A tryptophan on a strand near the C-terminus of the sulfurtransferase TusD offers a broad aromatic surface to an approaching protein. Here an 88-residue minibinder is mutated against that site. All structures and binding outcomes are predictions, with no affinity measurements behind them.

The target: MARFVLSLHTPPSDHDSTQRIIKFAHACLAQGHTIDALFLYQNGIYHASTHFELASDELQIPMHWQQLADKNINLMLCVTAAEKRGLSTSQTGVFTVAGLAEFAMLASDADKWIQFK

The starting binder: DVLLMLAIPEVIEQTPADAGANGVAVADLRDPDRPTMEFFRRDGTLAAIARYDARRSAFDVRLSSGSTLTVYVRDGRIADIVRRDANQ

The binder's first strand pairs with the target strand carrying that tryptophan, Trp113, while its first helix covers the target's Leu100 to Ser108. Each mutant is made from, and compared with, the best design so far, called the working design.

## Val2, Asp28 and Leu29

What do Val2→Phe, Asp28→Gly and Leu29→Ala do together? On the target, Val2 touches Met105, Asp28 grazes Asp111, and Leu29 meets Ala107 while hydrogen-bonding to Asp111, backbone to backbone. Predicted affinity decreases sharply, and the binder cannot be placed reliably. Glycine may loosen the strand, though any of the three could be responsible.

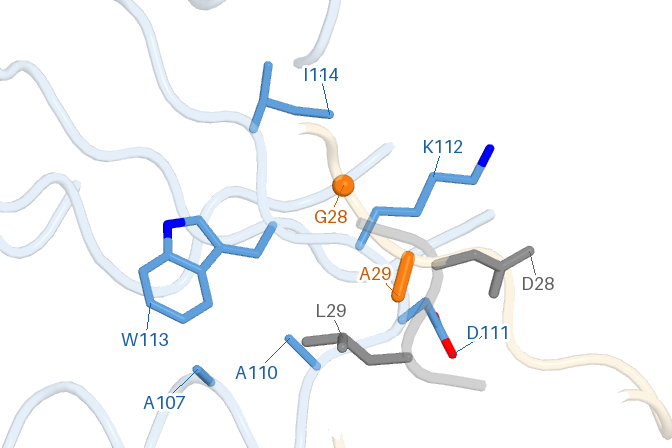
Leu29→Ala and Asp28→Gly on the earlier pose near the target's Ala107 and Asp111, with old side chains gray, new ones orange and target residues blue. Here and below, any dashes link polar atoms that lie close in one sampled model; only those that persist from model to model count as bonds in the text.

## Leu6 and Arg42

How does the binder respond to Leu6→Asp with Arg42→Thr? Leu6 rests against the target's Leu100 and Ala104, while Arg42 forms salt bridges with Asp14 and Asp16. The mutant is far less likely to bind, by the model, and has no dependable pose. Putting charge on a greasy patch and removing salt bridges are both plausible costs.

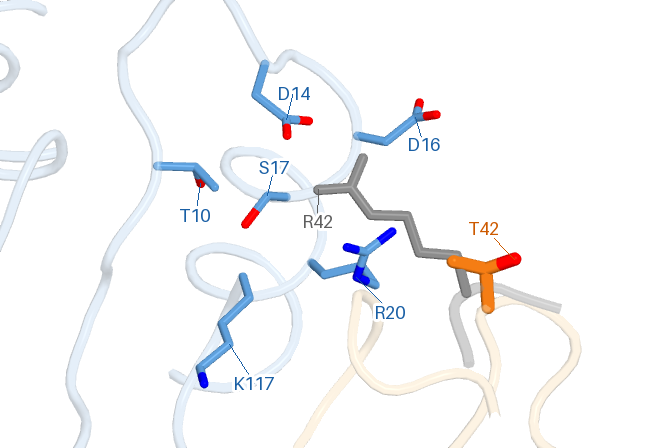
Arg42→Thr near the target's Asp14, Asp16 and Arg20.

## Ala25

What follows from Ala25→Val? Ala25 pairs its backbone with the target's Gln115. Predicted affinity increases, and this becomes the working design. Valine keeps the pairing and adds side-chain contact with Gln115; its branched shape probably suits the strand too. Elsewhere, Leu29 loses touch with the target's Ala107.

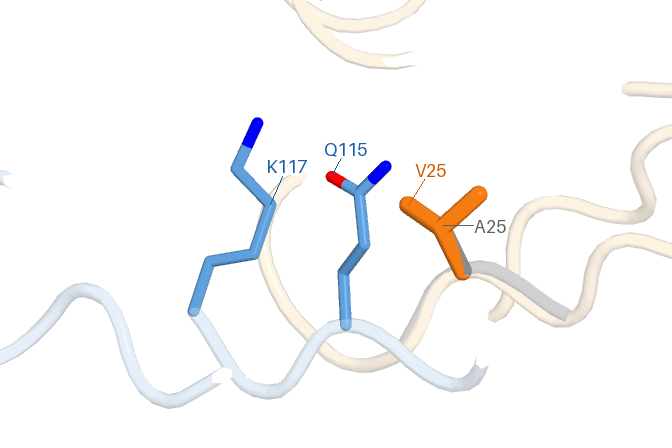
Ala25→Val beside the target's Gln115 and Lys117.

## Glu10, Gly23 and Arg30

What about Glu10→Met, Gly23→Arg and Arg30→Asp? In the working design, Glu10 hydrogen-bonds to the target's Gln42, Gly23 pairs with the Lys117 backbone, and Arg30 lies against Asp111, close to the similarly charged Lys112. This mutant is expected to be a much weaker binder. It docks differently, with Arg23 on Trp113 and Gln115, Met10 grazing another patch and Asp30 lacking a steady partner. The new contacts apparently cannot replace the original arrangement.

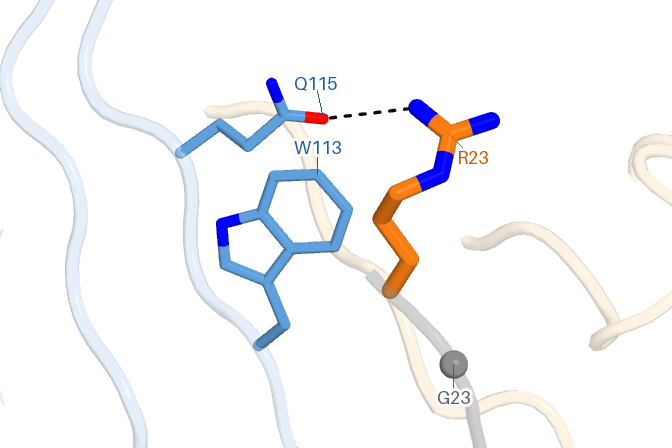
Gly23→Arg by the target's Trp113 and Gln115, with the old binder laid onto the new pose.

## Leu6, Ala27 and Asp28

Where do Leu6→Val, Ala27→Glu and Asp28→Glu lead? Leu6 now sits among the target's Tyr41, Leu100 and Trp113. Ala27 touches Trp113 and pairs with its backbone, while Asp28 skims Asp111 and Lys112. The combination is predicted to destabilize the complex severely, leaving the pose uncertain. Valine may be too short, or glutamate unwelcome beside the aromatic ring.

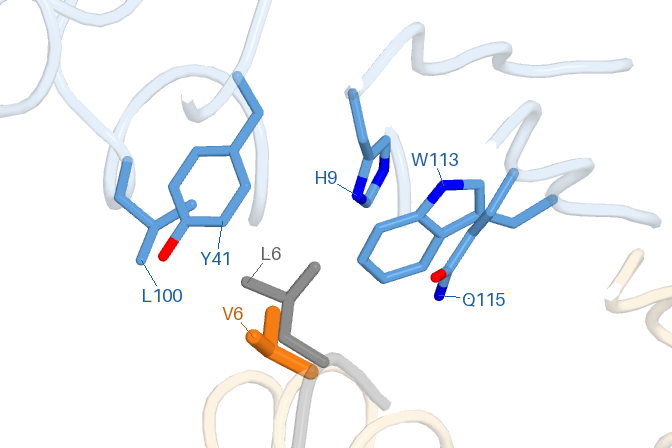
Leu6→Val on the earlier pose, near the target's Tyr41, Leu100 and Trp113.

## Val24

How much does Val24→Ala matter? Val24 leans on the target's Phe116. Predicted affinity is essentially unchanged, so the working design stays. Ala24 only brushes Arg20 and Gln115, while the binder's Gly23 gains a backbone hydrogen bond to Arg20. Either that compensates or the Phe116 contact contributes little.

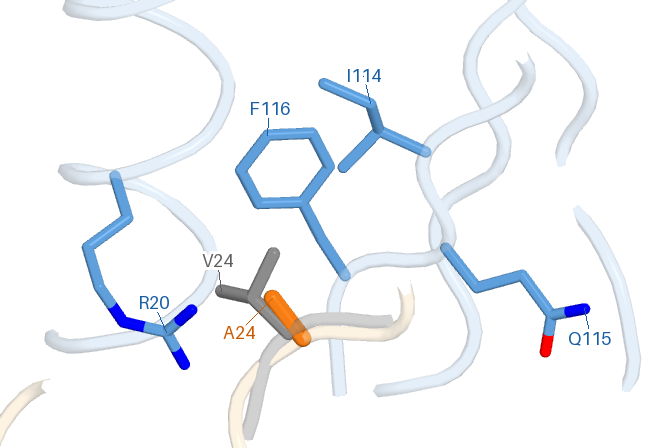
Val24→Ala near the target's Arg20, Gln115 and Phe116.

## Leu6 and Val24

What comes of the larger side chains in Leu6→Tyr and Val24→Ile? Leu6 contacts the target's Tyr41, Leu100 and Trp113, and Val24 contacts Phe116. The pair is expected to reduce affinity. Ile24 keeps its partner, but Tyr6 lies on Leu100, Ala101 and Ala104, and the binder's Val2 and Met5 leave Trp113. The ring may be reseating the helix, although its effect is not isolated.

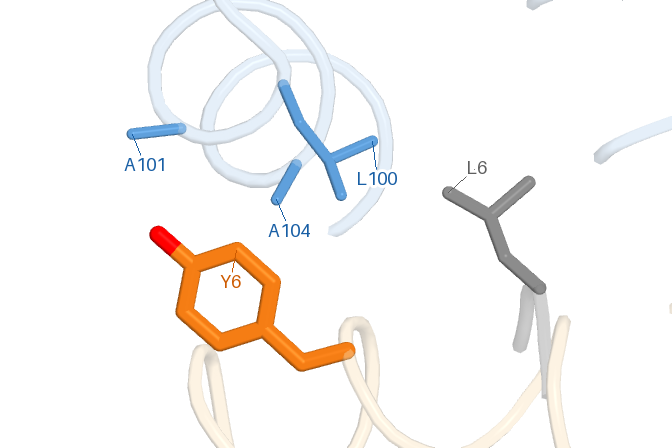
Leu6→Tyr by the target's Leu100, Ala101 and Ala104, with the old binder laid onto the new pose.

## Leu29

Does Leu29→Met change the picture? Leu29, in the loop after the binder's first strand, shares a backbone hydrogen bond with the target's Asp111. Predicted affinity decreases. Methionine keeps that bond and even adds contact with Lys112, so the contacts do not explain the loss.

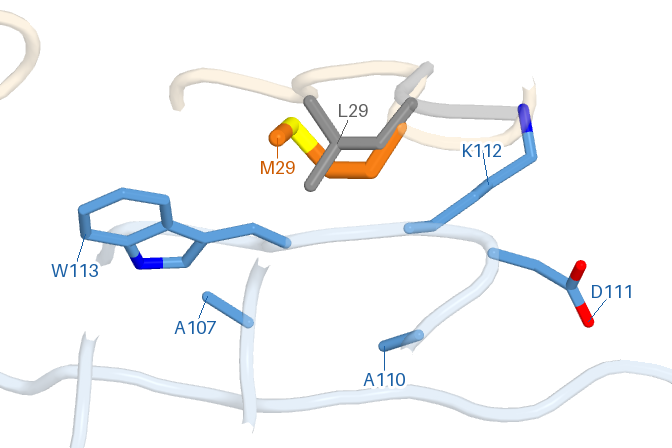
Leu29→Met near the target's Asp111 and Lys112.

## Val26, Leu29 and Arg30

How do Val26→Gln, Leu29→Ala and Arg30→Lys fare? Val26 sits against the target's Ile114, and Leu29 and Arg30 both meet Asp111. By the model, binding becomes much less likely, and no trustworthy pose emerges. Glutamine may suit Ile114 poorly, and alanine may leave the loop unsupported, but the mutations cannot be separated.

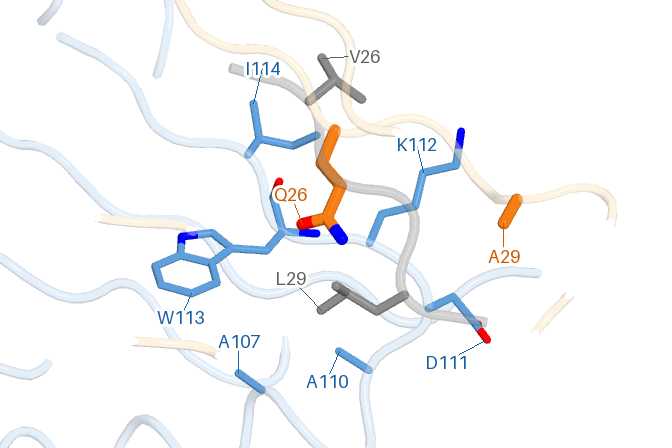
Leu29→Ala and Val26→Gln on the earlier pose, near the target's Asp111 and Ile114.

## Leu6 alone

What does Leu6→Asn do by itself? The leucine lies against the target's Tyr41, Leu100 and Trp113. A weaker binder is expected. Asn6 only grazes His9, Tyr41, Trp113 and Gln115, suggesting that a polar amide cannot substitute for leucine's hydrophobic fit.

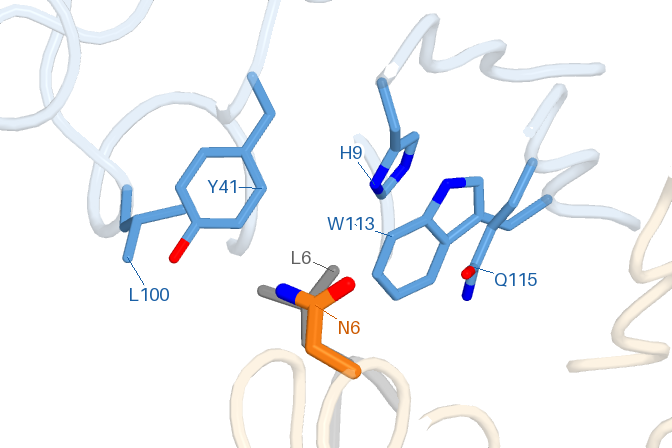
Leu6→Asn among the target's His9, Tyr41, Leu100, Trp113 and Gln115.

## Met5, Gly23 and Val24

What is the effect of Met5→Ala, Gly23→Leu and Val24→Thr? Met5 touches the target's Trp113 and hydrogen-bonds through its backbone to Gln115; Gly23 pairs with Lys117, and Val24 meets Phe116. Predicted affinity holds about level, and the mutant is not kept. Ala5 retains both interactions, Leu23 loses the pairing, and Thr24 hydrogen-bonds to Arg20. Gains and losses may roughly cancel.

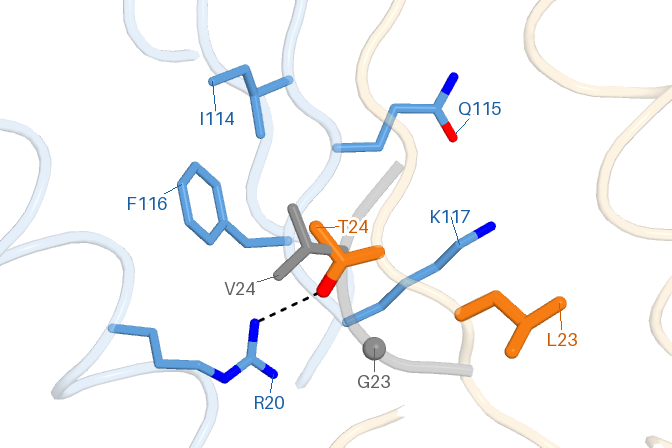
Val24→Thr and Gly23→Leu near the target's Arg20, Phe116 and Lys117.

## Leu6, Val26 and Arg30

What happens with Leu6→Met, Val26→Thr and Arg30→Met? On the target, Leu6 touches Tyr41, Leu100 and Trp113, Val26 touches Ile114, and Arg30 touches Asp111. Predicted affinity decreases steeply. Most contacts survive, but Met6 misses Leu100 and the binder's Arg42 loses its salt bridge to Asp16. Those losses may matter, as may removing the positive charge beside Asp111.

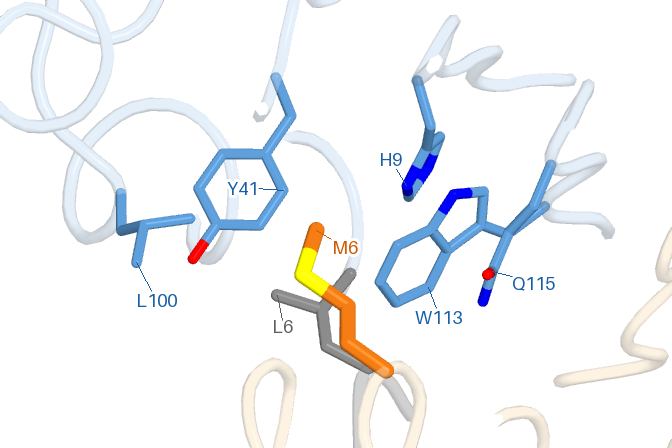
Leu6→Met near the target's Tyr41, Leu100 and Trp113.

## Pro9 and Asp80

Do Pro9→Ala and Asp80→Arg make a difference? Pro9, in the binder's first helix, skims the target's Gln115 and Lys117, while Asp80 has no steady target contact. Together they are predicted to stabilize the complex, and both enter the working design. Neither finds a new partner. Leu29 regains the target's Ala107, while Met5 and Glu10 lose hydrogen bonds. Replacing proline may regularize the helix, but the contacts give no clear explanation.

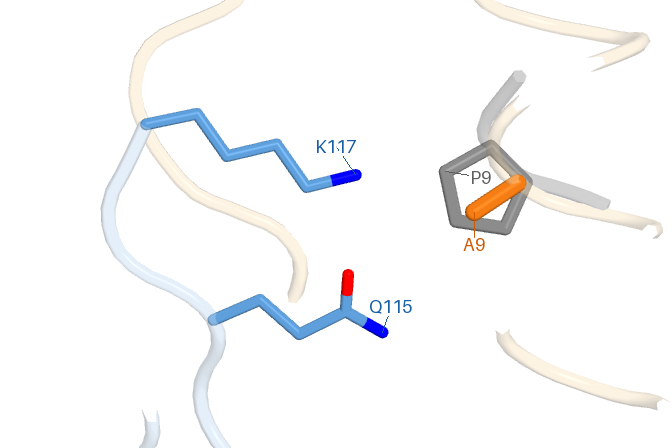
Pro9→Ala near the target's Gln115 and Lys117.

## Arg30

What does Arg30→Trp bring? Arg30 lies between the target's acidic Asp111 and basic Lys112. The mutation is expected to reduce affinity greatly, and the binder's placement becomes unreliable. Arginine's particular reach and polar tip may matter here, since the mutants carrying aspartate, lysine or methionine also did badly, albeit alongside other mutations.

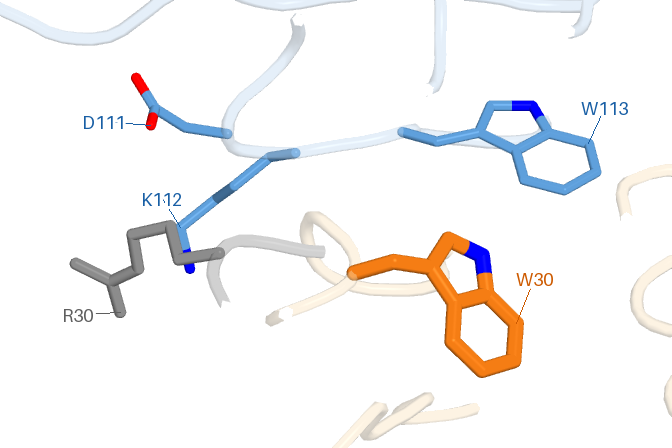
Arg30→Trp on the earlier pose, by the target's Asp111, Lys112 and Trp113.

## Pro35 and Ser67

What do Pro35→Ile and Ser67→Ala contribute? Neither binder residue touches the target consistently. The mutant is about as likely to bind, by the model, and the working design stands. Both replacements stay clear of the interface, which probably explains the flat result, though Leu29 picks up contact with the target's Lys112.

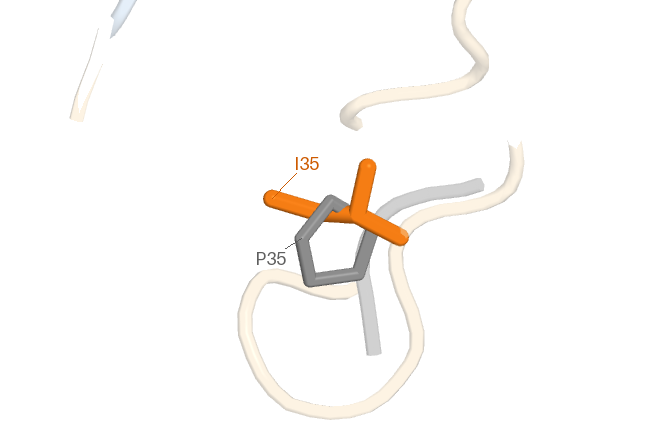
Pro35→Ile, with no target residue close enough to draw.

## Asn22, Ala27 and Ser57

How do Asn22→Asp, Ala27→Met and Ser57→Arg play out? Asn22 grazes the target's Lys117, Ala27 pairs with and touches Trp113, and Ser57 has no steady partner. The trio is expected to enhance affinity and is carried forward. Met27 keeps both Trp113 interactions, Asp22 still only grazes Lys117, and Arg57 stays away. The pose shifts, bringing the binder's Val2 onto Met105 and Met5 onto Ala104 and Ala107, while Leu6 leaves Tyr41. Methionine may cover the tryptophan better, and aspartate may attract the lysine, but no single mutation can be credited.

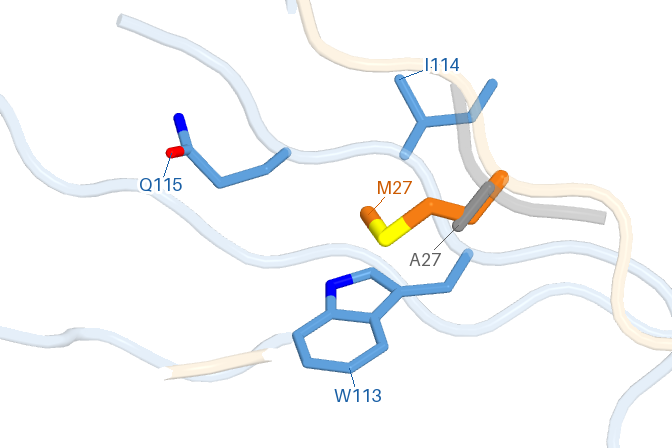
Ala27→Met beside the target's Trp113, Ile114 and Gln115.

## What TusD wants from a binder

That last mutant is the best overall, carrying Pro9→Ala, Asn22→Asp, Ala25→Val, Ala27→Met, Ser57→Arg and Asp80→Arg. It has a confidently modelled interface and is expected to be a much stronger binder than the start.

Its sequence: DVLLMLAIAEVIEQTPADAGADGVVVMDLRDPDRPTMEFFRRDGTLAAIARYDARRRAFDVRLSSGSTLTVYVRDGRIARIVRRDANQ

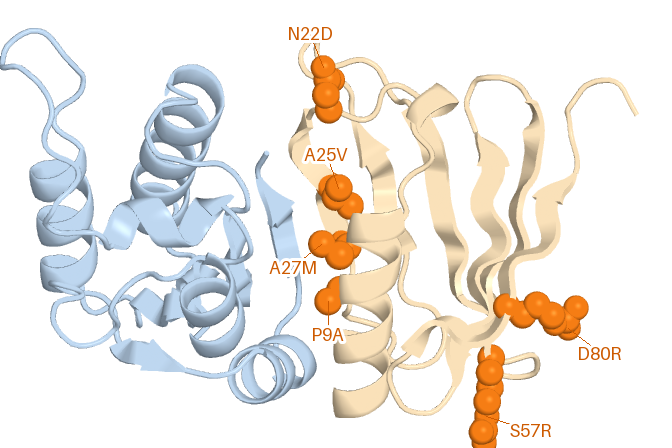
The final complex, with the target pale blue, the binder pale orange and side chains that differ from the start as orange spheres.

The predictions favor a binder strand that pairs with the target's Trp113 and Gln115, using valine at binder position 25 and a nonpolar residue such as methionine at 27. Alongside it, they favor a hydrophobic helix face: Val2, Met5, Leu6, Ile8, Ala9 and Ile12 cover Trp113 and the target helix from Leu100 to Ser108.

In the binder's loops, the predictions favor Leu29 and Arg30 by the target's Asp111. Arg42 is worth keeping for its salt bridge to Asp14, though it was never changed alone. Binder position 24 tolerates a smaller side chain, and positions 35 and 67 appear permissive.

The clearest things to avoid are a polar residue such as asparagine at 6, methionine at 29 and tryptophan at 30, each of which lowers predicted affinity on its own. Polar replacements at 26 and glutamate at 27 also look risky, though that evidence comes only from combined mutations.